The target is the copper chaperone PCu(A)C from an unclassified Leucobacter: MLHLEHGWVRAGRDDVTGFFGTLHNSSGLEITVRGGRSPAANAVELHDIIQQHDGRKQMTQLANGITIPAQGSITLAPGGLHGMLIGLDHRLNDGERVQIALETNTAHVELTLTARRRPPTTSL

The starting binder is a nanobody, numbered sequentially along its chain: QVQLQESGGGLVQAGGSLRLSCAVSGITFSDSLMYWYRQAPGKQRELVAIIYSNGVEYYADSAKGRFTISRDNTKNTVYLQMDNLKPEDTAVYYCNAEYQGRDYWGQGTQVTVSS

The site has two parts. Along the target's strands, the nanobody's CDR2 pairs backbone to backbone with target K57 and M59 and rests against H47, I49 and M84. In the target's loops, R13, R91 and R117 face CDR3, while D14 and V16 meet the nanobody framework. All structures and binding effects described here are computed, not measured. Each candidate is made from, and compared with, the best design so far, called the reference.

What happens with S to F at position 53, G to Q at position 101 and D to L at position 103? The combination is predicted to be deleterious. Q101 lies against target R117 and R118 but loses a backbone hydrogen bond, and F53 finds no lasting partner. L103 gives up salt bridges to target R13 and R91, a plausible cost on so positive a surface.

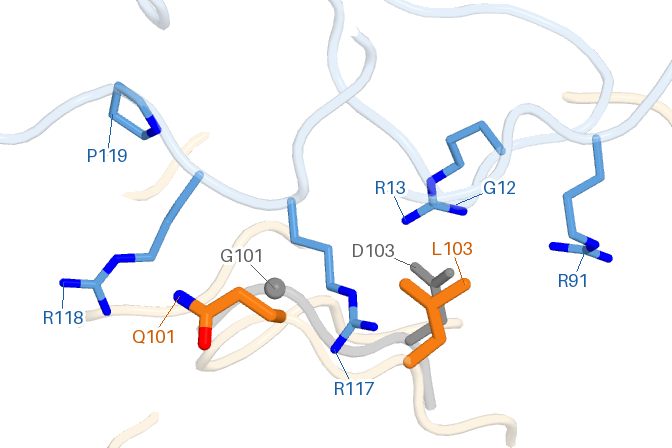
D to L at position 103 and G to Q at position 101 are shown with old side chains gray, new ones orange and target residues, including R13, R91 and R117, blue. Each close-up shows one of several predicted models, with close polar atoms joined by dashes; the discussion ignores those that don't recur across predictions.

How about G to Y at position 55 with Q to N at position 100? The prediction is neutral, and the reference stays. Position 55 only grazes target K57 either way, and N100 just reaches target P120. Binder Y52 gains contact with target L124, while binder E98 loses its salt bridge to target R10.

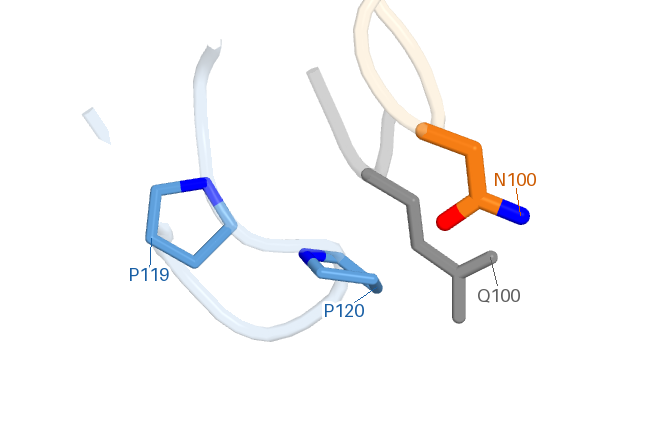
Q to N at position 100 appears near target P119 and P120.

What follows from Y to S at position 58, E to P at position 98 and G to I at position 101? This candidate comes out far behind and cannot be placed reliably on the target. It removes both the ring that covers target H47, M59 and M84 and the charge that pairs with target R10 and R13. Either loss could matter.

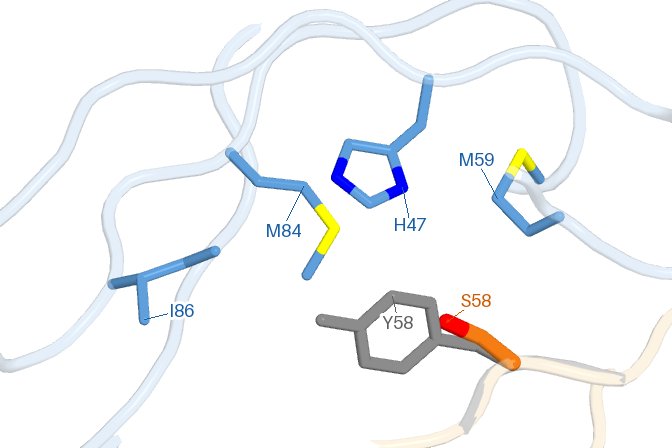
Y to S at position 58 is overlaid on the earlier pose, beside target H47, M59 and M84.

What do E to Y at position 57 and E to D at position 98 do? The modelled interaction gets stronger, and both enter the reference. Y57 gives up a salt bridge to target R56 but keeps the backbone pairing and lies along target R56, K57 and Q58, whose long side chains may suit a flat ring. The shorter D98 bridges to target R10 but not R13 here. Neither substitution can be credited alone.

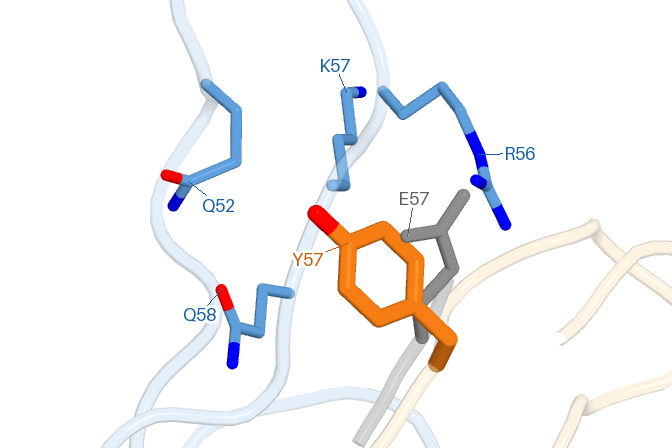
E to Y at position 57 is drawn with target R56, K57 and Q58.

How does the design respond to S to D at position 53 and G to D at position 101? The pair is predicted to be beneficial and is carried forward. Where glycine merely brushes the target, D101 makes a backbone hydrogen bond to R117 and a salt bridge with R118. D53 has no stable contact, so charge matching in CDR3 is the likelier explanation.

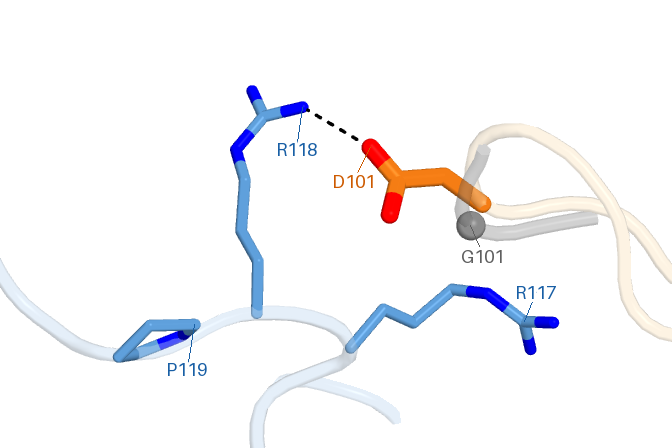
G to D at position 101 appears beside target R117, R118 and P119.

What about G to T at position 55 with Y to E at position 58? The candidate falls far behind, with no dependable binding mode. Glutamate puts a charge where tyrosine covers target M59 and M84, probably a poor match for methionines, though T55 may contribute.

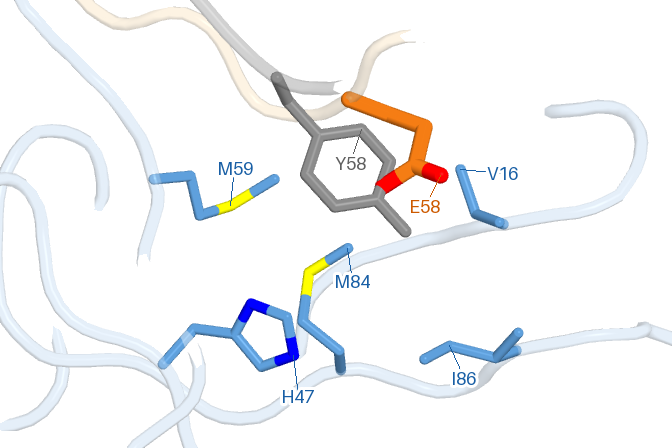
Y to E at position 58 is shown among target H47, M59 and M84.

And G to F at position 55 with Y to K at position 58? These are predicted to be strongly deleterious, again without a reliable placement. Neither charge seems to replace the ring at 58, although both candidates also lose the flexible G55.

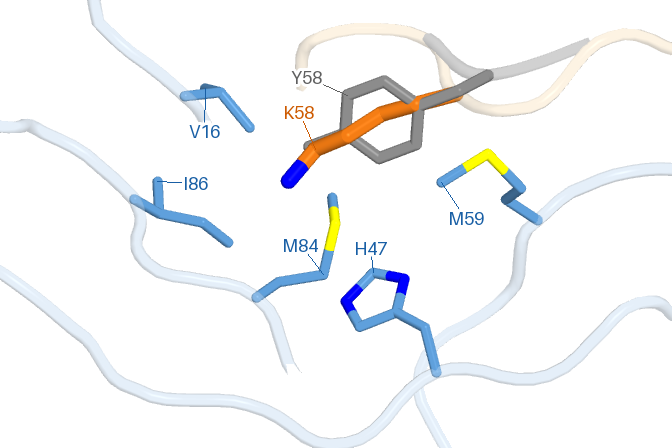
Y to K at position 58 is superimposed on the earlier pose, near target H47, M59 and M84.

What comes of R to D at position 102 and D to M at position 103? The modelled interaction gets weaker. M103 touches target D14 and R91 but cannot reproduce aspartate's salt bridges to target R13, R91 and R117. D102 hardly reaches R91, so an acid next door apparently does not compensate.

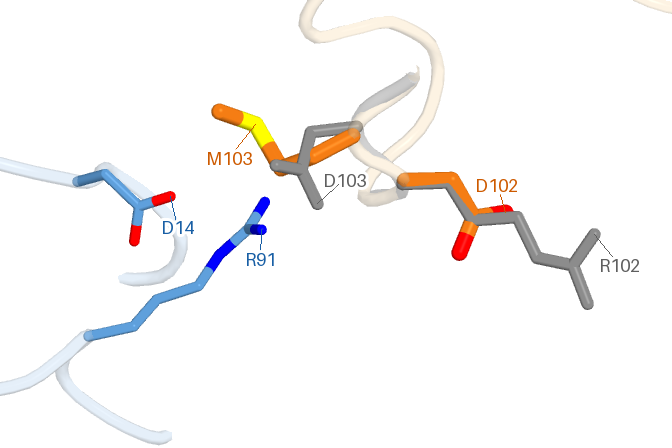
D to M at position 103 and R to D at position 102 appear near target D14 and R91, with the old binder overlaid on the new pose.

How does Y to K at position 58 fare alongside N to F at position 96? It comes out far behind in the prediction, this time with G55 intact. K58 still touches target M59 and M84 but loses H47. F96 rests on target R13 instead of hydrogen bonding to it, and binder D103 loses its bridge to target R91.

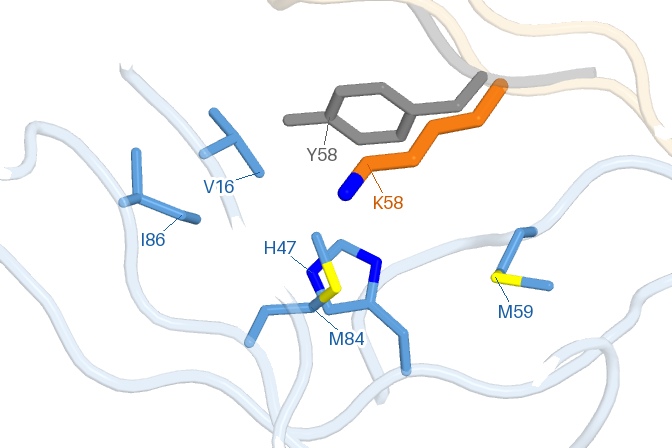
Y to K at position 58 is drawn with target H47, M59 and M84.

What if two starting residues return, through Y to E at position 57 and D to G at position 101? The reversal is predicted to be deleterious. The binder shifts, and E57 recovers its salt bridge to target R56 but no longer packs against K57. G101 lets go of target R117 and R118. This supports keeping Y57 and D101 without separating their effects.

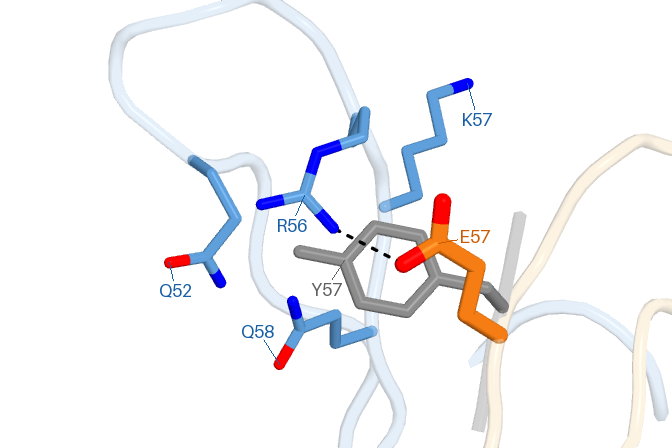
Y to E at position 57 appears beside target R56, K57 and Q58.

Where do G to E at position 55 and Y to Q at position 57 lead? The modelled interaction gets much weaker. Q57 keeps the backbone pairing and hydrogen bonds to target R56, but lacks the ring's spread across K57 and Q58. That loss may matter, as may replacing glycine, although E55 still only skims target K57.

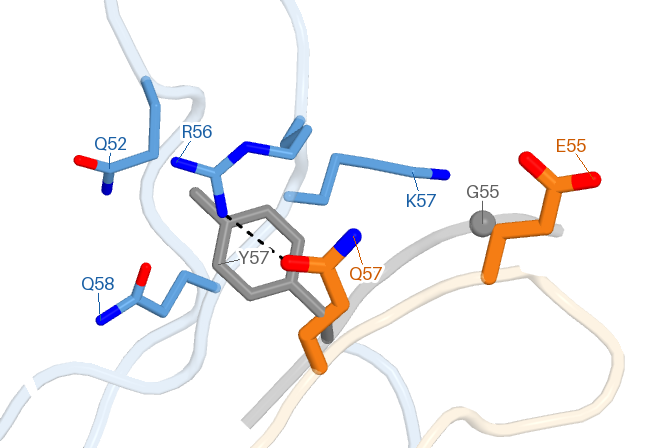
Y to Q at position 57 and G to E at position 55 are shown with target R56, K57 and Q58.

What is the effect of L to D at position 33, N to D at position 54 and Q to R at position 100? This candidate comes out ahead in the prediction and becomes the reference. None of these positions holds a steady target contact before or after. Binder Y57 gains a hydrogen bond to target Q58, but the contacts otherwise leave the gain unexplained.

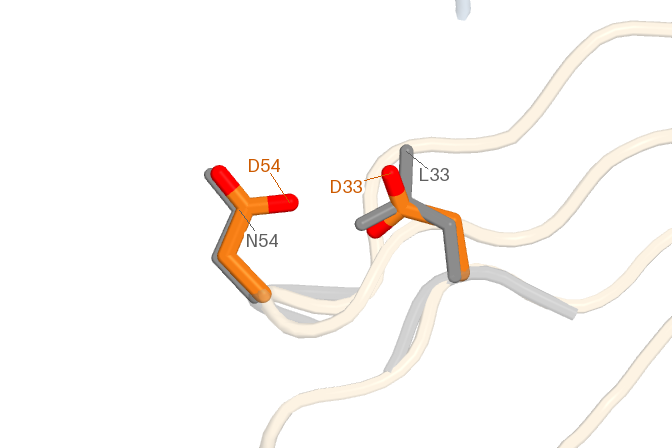
L to D at position 33 and N to D at position 54 have no target residue close enough to draw.

What about Y to Q at position 35, Y to W at position 57 and D to R at position 103? Together they are predicted to be strongly deleterious, and no trustworthy complex emerges. R103 would bring positive charge toward target R13, R91 and R117, so repulsion is plausible. Losing Y35 from target R13 or enlarging the ring at 57 could also contribute.

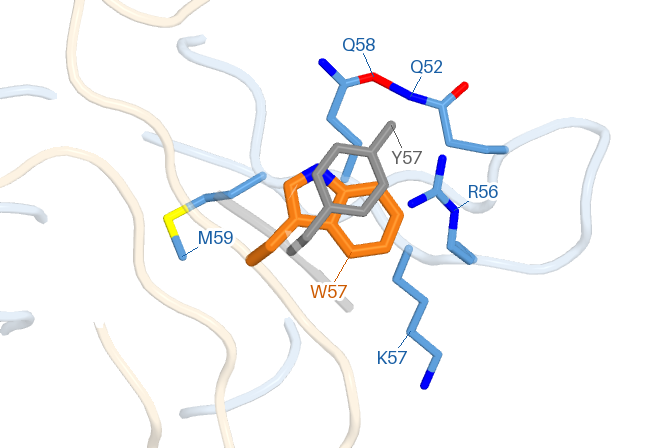
Y to W at position 57 is drawn near target R56, K57, Q58 and M59.

How do V to R at position 56 and D to Y at position 101 compare with the reference? They come out behind. The binder's new arginine keeps valine's contact with target I49 but loses K57. Y101 lies against target R118 and P119 without the salt bridge or backbone hydrogen bond, suggesting that bulk is a poor replacement for charge here.

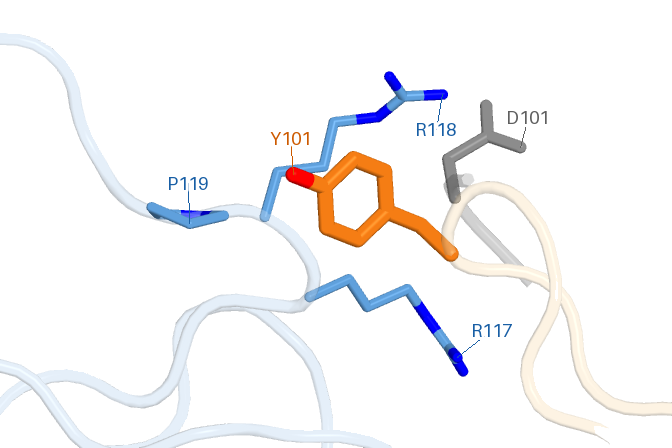
D to Y at position 101 appears with target R117, R118 and P119.

What happens with G to P at position 55 and Y to N at position 59? The modelled interaction weakens greatly. Both positions have only glancing target contacts before and after, which explain little. Binder Y35 and Y37 lose their hold on target R13 and D14, perhaps because an altered CDR2 changes how the nanobody sits.

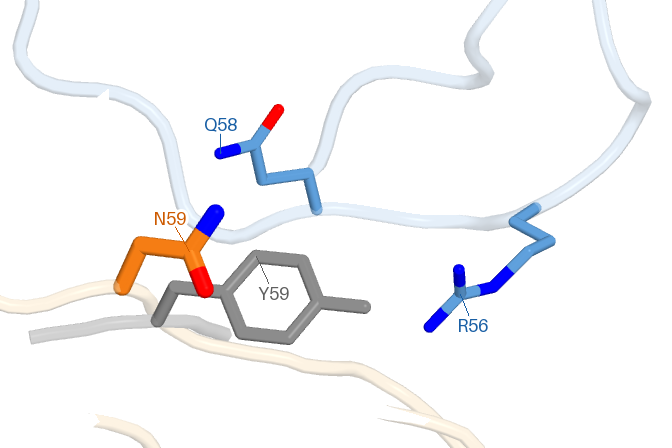
Y to N at position 59 is shown beside target R56 and Q58.

And if Y to N at position 59 accompanies D to Y at position 98? The prediction puts this candidate far behind. In the current reference D98 forms a salt bridge with target R13, whereas Y98 only leans on it. Binder Y35 and Y37 again lose their R13 and D14 contacts, so the shared N59 is also suspect.

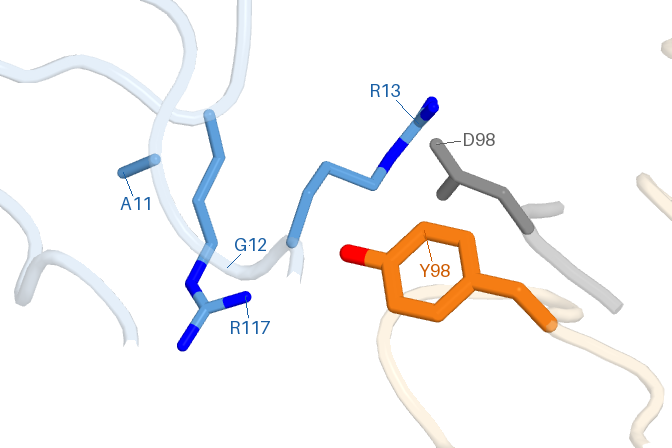
D to Y at position 98 is drawn with target G12, R13 and R117.

The best design, far ahead of the start in the prediction, carries D33, D53, D54, Y57, D98, R100 and D101: QVQLQESGGGLVQAGGSLRLSCAVSGITFSDSDMYWYRQAPGKQRELVAIIYDDGVYYYADSAKGRFTISRDNTKNTVYLQMDNLKPEDTAVYYCNADYRDRDYWGQGTQVTVSS

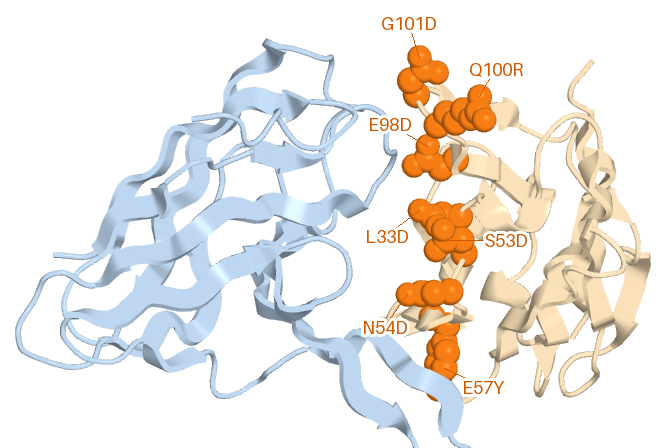
The whole final complex shows the target in pale blue and the binder in pale orange, with side chains that differ from the start as orange spheres.

Along this target's strands, the predictions favor backbone pairing supported by aromatic and nonpolar side chains. Binder Y57 lies along target R56 to Q58, binder Y58 covers target H47, M59 and M84, and binder Y52 and V56 meet target M59 and I49 respectively. Facing the target's arginine-rich loops, they favor acids in CDR3: D98 for R13, D101 for R118, and D103 for R13, R91 and R117. Binder Y35 and N96 also hold target R13, while framework Y37, R45 and L47 meet target D14 to V16.

The predictions disfavor candidates that put small or charged residues at binder position 58, trade the ring at 57 for glutamate or glutamine, or strip the CDR3 acids. G55 and Y59 also look worth keeping despite their faint contacts. Because the substitutions come in groups, each of these preferences remains an inference.